The starting design was a nanobody (VHH) directed at a BIG2 domain-containing protein from Paenibacillus.

Target sequence: MNTKKILLSTAMSLGLLGSIIVPSASASVGPSPVITPIVEVNGVYYRTATLPRNYSYALSNYPGDTYKVASGNVTVSASGVVTTTTATNARVEIYAGNGKLRMVYTVKVN

Starting nanobody sequence: EVQLVESGGGLVQPGGSLRLSCAASGGTISTLLIGWFRQAPGKEREFVAAILQSDDIIAYADSVKGRFTISADNSKNTAYLQMNSLKPEDTAVYYCAKKSGKKWADWGQGTLVTVSS

Residues are numbered sequentially along each chain, without an antibody numbering scheme. All structures and outcomes below were computed, and none was tested experimentally.

The nanobody sat mainly on the target's strands. Binder L33 (CDR1), F47 (framework) and A59 (CDR2) surrounded target V41, while binder I57 (CDR2) lay against target V39 and Y46. Binder D55 and D56 (CDR2) made backbone hydrogen bonds with target T48 and T106, respectively. Salt bridges joined binder D56 to target K108 and binder K99 (CDR3) to target E40.

## Design 1

D55->P with A59->L gave much weaker predicted binding than the starting design. Binder D55 had touched target T36 and hydrogen-bonded to T48, while binder A59 had packed against target V41 and Y46. The variant could not be placed reliably. Proline restricts the backbone and leucine adds bulk, so either could have disturbed the fit.

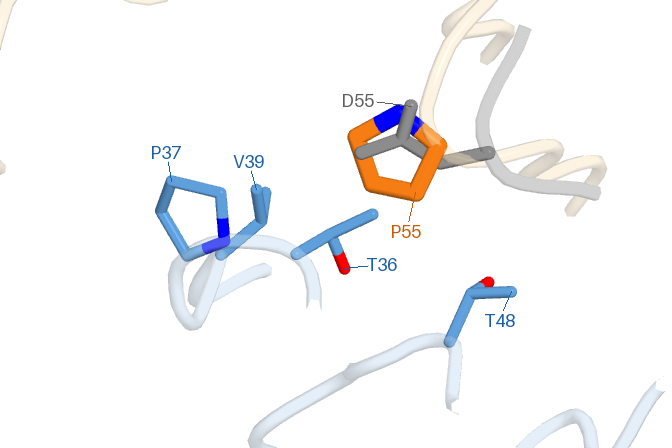
D55->P near target T36, P37, V39 and T48, with the old side chain gray, the new one orange and target residues blue. Each close-up shows one of several predicted models, with close polar atoms joined by dashes; the text counts only contacts that most of the models share.

## Design 2

For binding to the target, A59->N was predicted to be strongly detrimental, and no dependable binding mode emerged. Asparagine is larger and more polar than alanine, and probably suited neither the space nor the nonpolar surface beside target V41 and Y46.

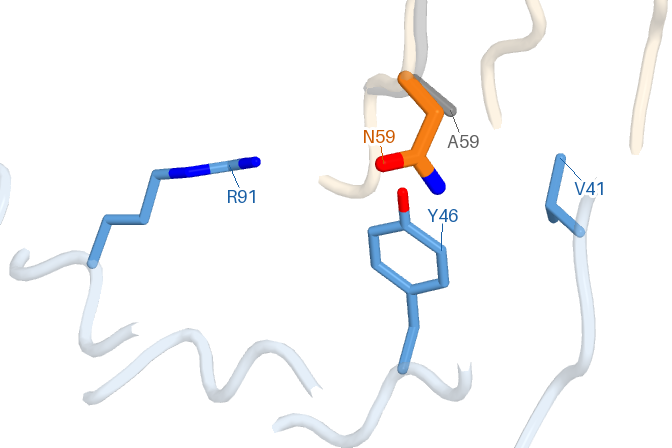
A59->N laid onto the earlier pose, near target V41, Y46 and R91.

## Design 3

The D55->M and I57->G substitutions greatly reduced predicted affinity and left the binder's position uncertain. Glycine removed the side chain that had covered target V39 and Y46, while methionine replaced the aspartate beside target T36. Lost hydrophobic packing was a plausible cause, although the two effects were not separated.

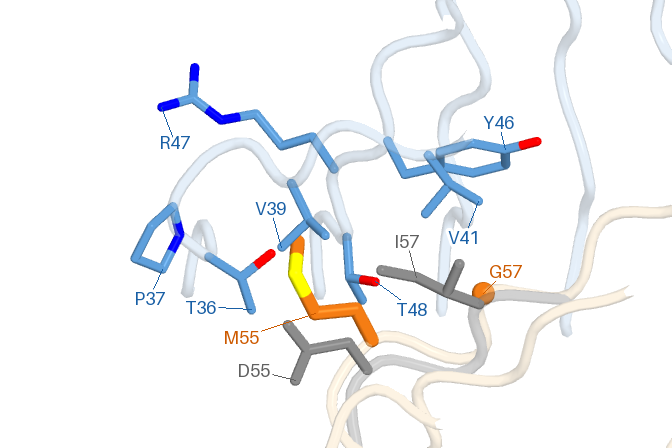
D55->M and I57->G laid onto the earlier pose, near target T36, V39, Y46 and T48.

## Design 4

Adding A50->V and D56->N was expected to make binding much weaker. In CDR2, binder A50 had only grazed target V41, and binder D56 had engaged target T106 and K108. Valine added bulk and asparagine removed a charge, but without a reliable pose neither could be singled out.

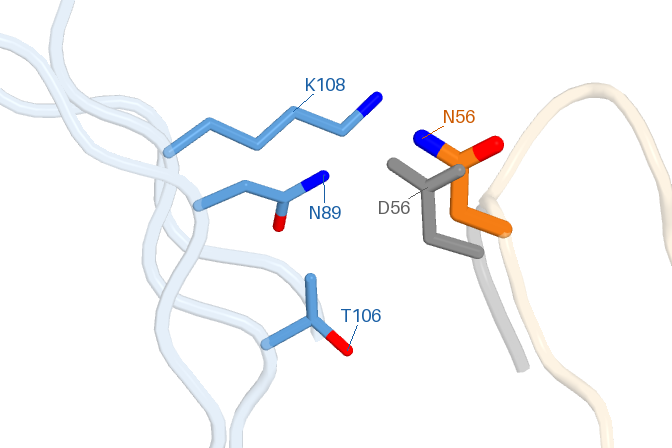
D56->N near target N89, T106 and K108.

## Design 5

Compared with the best design so far, still the starting one, A59->L alone gave far weaker predicted binding and no settled pose. Leucine is nonpolar, so the likely problem beside target V41 and Y46 was its size. This change could by itself have accounted for design 1, leaving the effect of D55->P unknown.

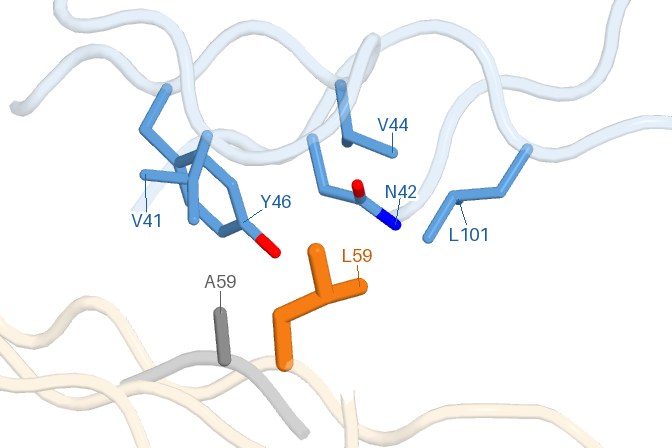
A59->L near target V41, N42, V44 and Y46.

## Design 6

K99->P was predicted to be highly detrimental to binding. The binder's lysine had formed both a salt bridge with target E40 and a hydrogen bond to its backbone, whereas proline made no persistent contact. The loss of this polar anchor probably mattered, though proline may also have distorted CDR3.

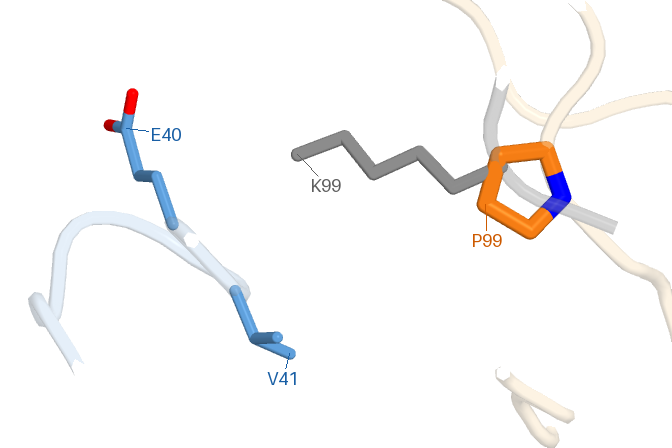
K99->P near target E40 and V41.

## Design 7

Together, D55->M and I57->K sharply reduced predicted affinity, and the complex was poorly defined. Lysine brought a charge to where isoleucine had rested on target V39 and Y46, plausibly a poor match. Because D55->M was shared with design 3, however, it could also have explained both results.

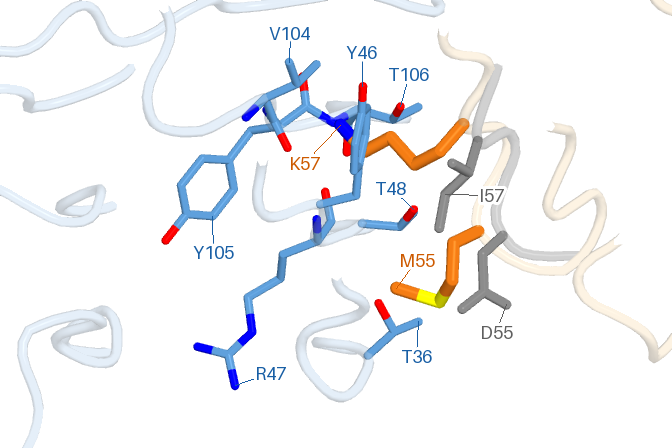
I57->K and D55->M laid onto the earlier pose, near target T36, Y46, T48 and T106.

## Design 8

Introducing A59->F was expected to weaken binding greatly, and it yielded no trustworthy pose. An aromatic ring might in principle stack on target Y46, but asparagine, leucine and phenylalanine had now all fared badly here. The space against target V41 and Y46 appeared to admit only a small side chain.

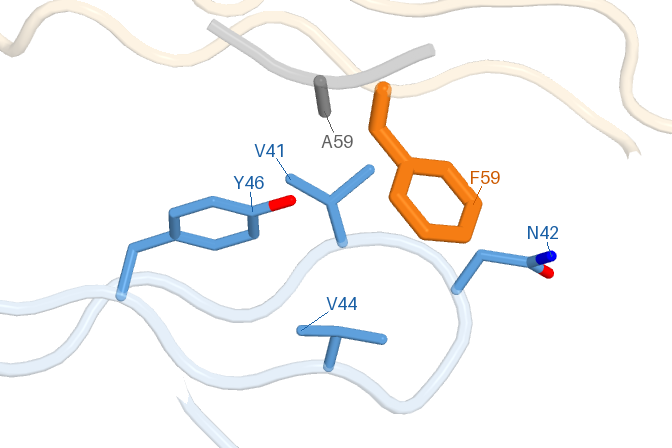
A59->F near target V41, N42, V44 and Y46.

## Design 9

Relative to the best design so far, L33->K gave much weaker predicted binding, with no clear placement on the target. The binder's leucine had packed against target V41. Burying a charged amine against that valine would probably be costly, even with target E40 nearby.

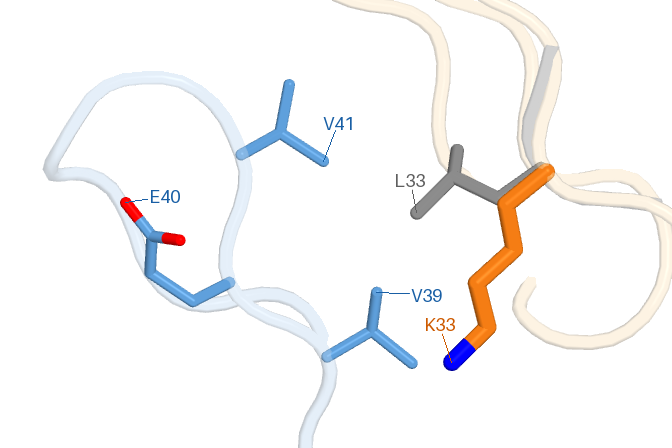
L33->K laid onto the earlier pose, near target V39, E40 and V41.

## Design 10

For binding to the target, D56->G was predicted to be roughly neutral, and it was not kept. Glycine only brushed target T106, giving up the aspartate's packing, its backbone hydrogen bond and its salt bridge with target K108. These interactions apparently contributed little net benefit, as can happen when water competes for polar groups.

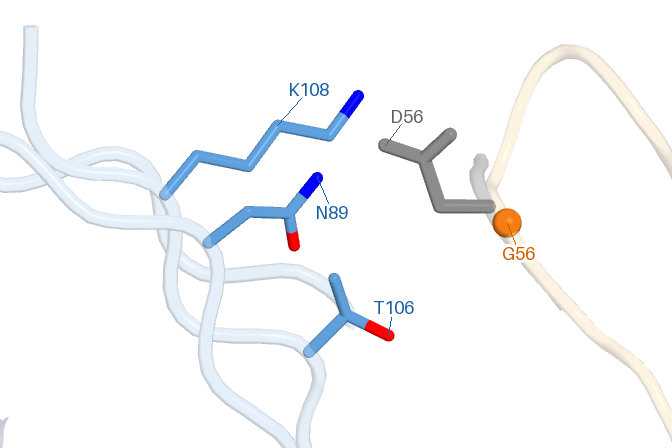
D56->G near target N89, T106 and K108.

## Design 11

The D56->R substitution greatly reduced predicted affinity and left no reliable pose. Since glycine had been tolerated, losing the aspartate was an unlikely explanation. More probably, arginine was too bulky beside target T106 or was repelled by target K108.

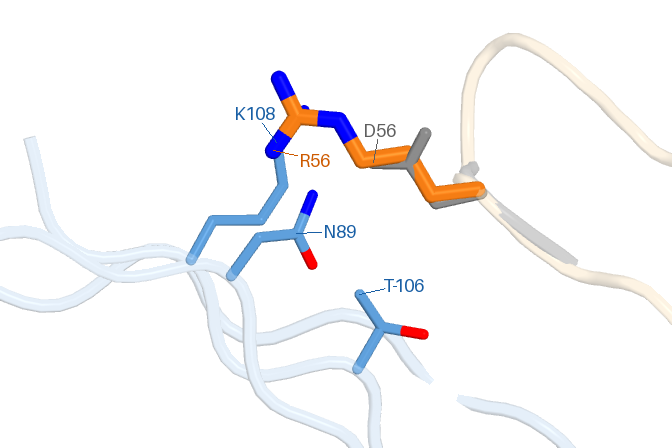
D56->R laid onto the earlier pose, near target N89, T106 and K108.

## Design 12

Adding L33->G was expected to make binding weaker. Glycine no longer reached target V41, and two other interactions disappeared: the hydrogen bond from binder D55 to target T48 and the salt bridge from binder K99 to target E40. The leucine therefore seemed to help seat the wider interface.

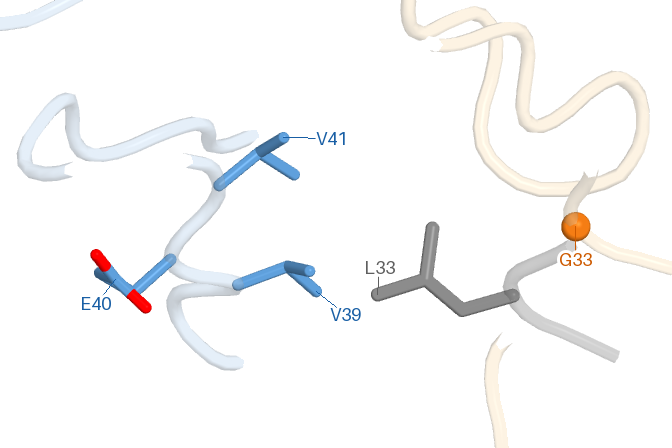
L33->G near target V39, E40 and V41.

## Design 13

Against the best design so far, L33->M with D56->I gave far weaker predicted binding and an unresolved pose. Methionine offered target V41 a more flexible partner than leucine, while isoleucine put a branched, nonpolar group beside target T106 and K108. Neither change was tested alone.

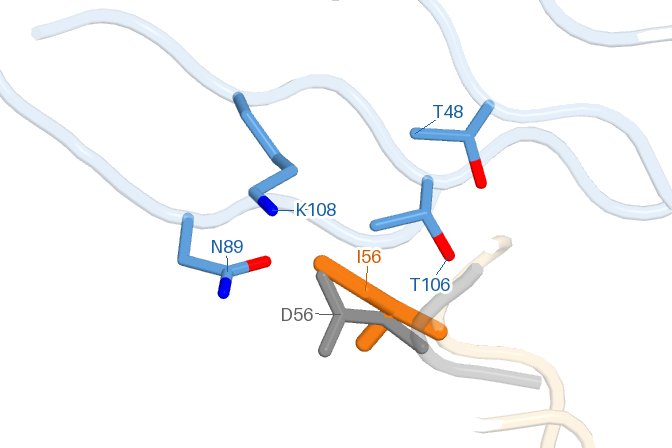
D56->I laid onto the earlier pose, near target T48, N89, T106 and K108.

## Design 14

I58->W was predicted to be beneficial for binding, and it was carried forward. In CDR2, the isoleucine had made only glancing contact with target Y46 and R91. Tryptophan packed against R91 and made a backbone hydrogen bond with it, and the broad indole ring plausibly suited arginine's flat, charged end. Elsewhere, binder A50 gained packing on target V41, while binder I57 lost its contact with target V39.

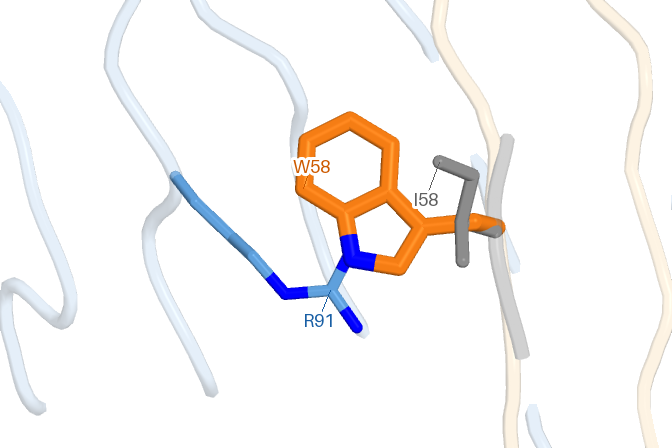
I58->W near target R91.

## Design 15

The L33->F and D55->G substitutions greatly reduced predicted affinity relative to design 14, and the binder could not be positioned with confidence. Phenylalanine enlarged a binder side chain that now touched both target V39 and V41, while glycine removed the one beside target T36. Crowding or added loop flexibility could have been responsible.

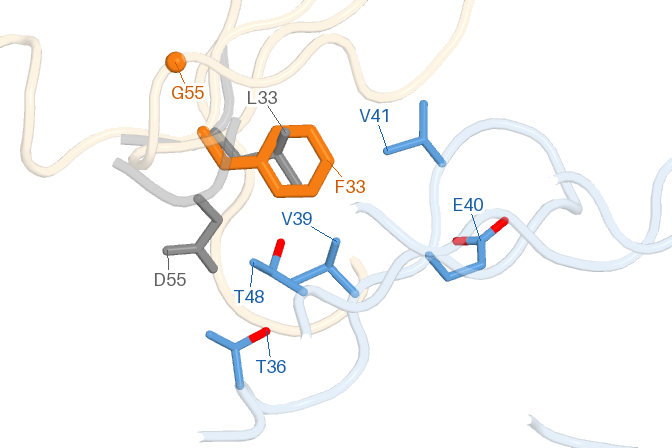
L33->F and D55->G laid onto the earlier pose, near target T36, V39, V41 and T48.

## Design 16

Adding Q53->P and D55->Y was expected to make binding tighter, and both were retained alongside W58. Tyrosine kept the backbone hydrogen bond with target T48 and extended the packing from T36 to P37 in a target loop. Aromatic rings often pack well on proline. Binder position 53, in CDR2, made no lasting contact before or after, but proline there may have stiffened the loop, so the gain could not be assigned to either change.

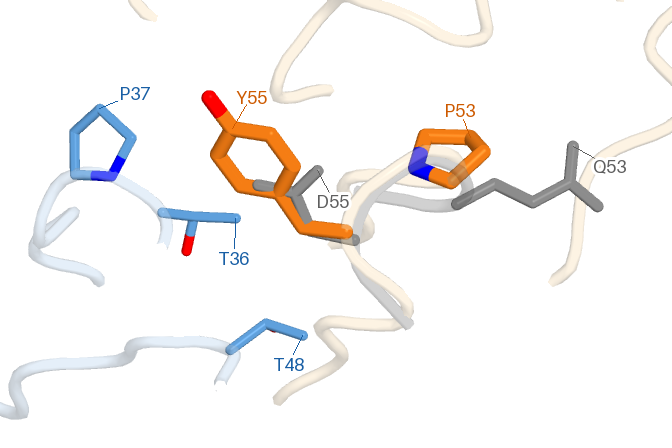
D55->Y and Q53->P near target T36, P37 and T48.

## Design 17

Compared with design 16, the best design so far, L33->F with W58->I gave much weaker predicted binding. Phenylalanine still packed on target V39 and V41. The restored isoleucine kept the backbone hydrogen bond with target R91 but lost the packing there. Binder A50 lost contact with target V41 and binder K99 lost its salt bridge with target E40, although binder D56 gained packing on target K108. Removing tryptophan probably contributed, and phenylalanine may also have shifted the fit.

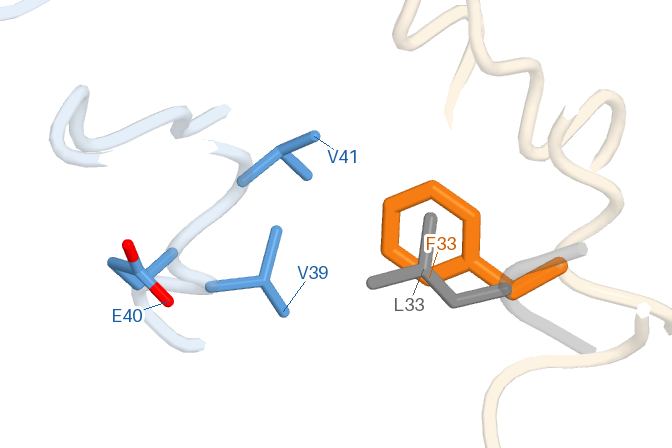
L33->F near target V39, E40 and V41.

## Design 18

For binding to the target, Y55->R was predicted to be strongly detrimental, and no convincing pose remained. Arginine replaced the ring that had covered target T36 and P37. Because both aspartate and tyrosine had been accommodated, its positive charge or long, flexible shape was the likely difficulty.

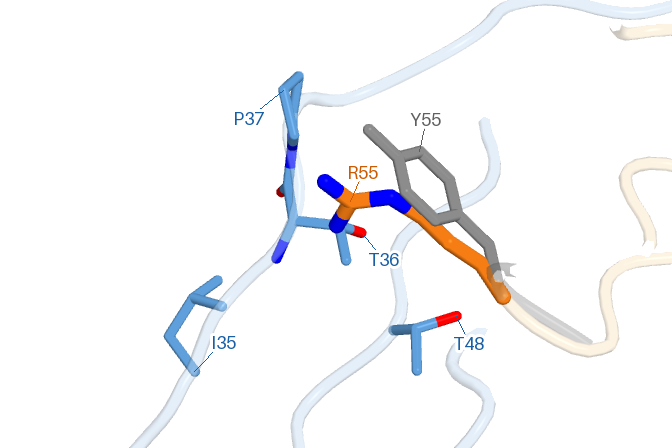
Y55->R laid onto the earlier pose, near target I35, T36, P37 and T48.

## Final design and target preferences

Design 16 was the best overall. It carried Q53->P, D55->Y and I58->W, had a confidently modelled interface, and was predicted to bind far more strongly than the starting design.

Final nanobody sequence: EVQLVESGGGLVQPGGSLRLSCAASGGTISTLLIGWFRQAPGKEREFVAAILPSYDIWAYADSVKGRFTISADNSKNTAYLQMNSLKPEDTAVYYCAKKSGKKWADWGQGTLVTVSS

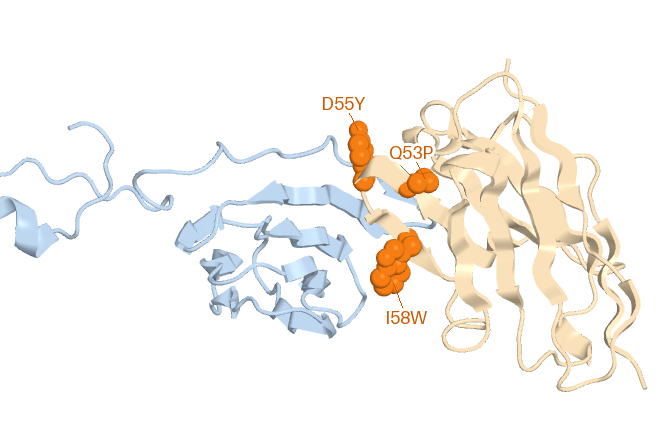
The final complex, with the target pale blue, the binder pale orange and side chains that differ from the start as orange spheres.

The predictions favored a close-fitting nonpolar core around target V39, V41 and Y46, formed by binder L33, F47, A50, I57 and A59. Position 59 preferred alanine to every larger residue tried, and position 33 preferred leucine to lysine or glycine. Support for A50 and I57 came only from contacts and paired changes, and F47 was never varied.

Around this core, the predictions favored binder W58 against target R91, binder Y55 (gained together with P53) against target T36 and P37, and binder K99 paired with target E40. Position 56 accepted aspartate or glycine, so its salt bridge with target K108 appeared dispensable. They disfavored added bulk at binder position 59, loss of the hydrophobic side chain at 33, arginine at 55 or 56, and proline at 99.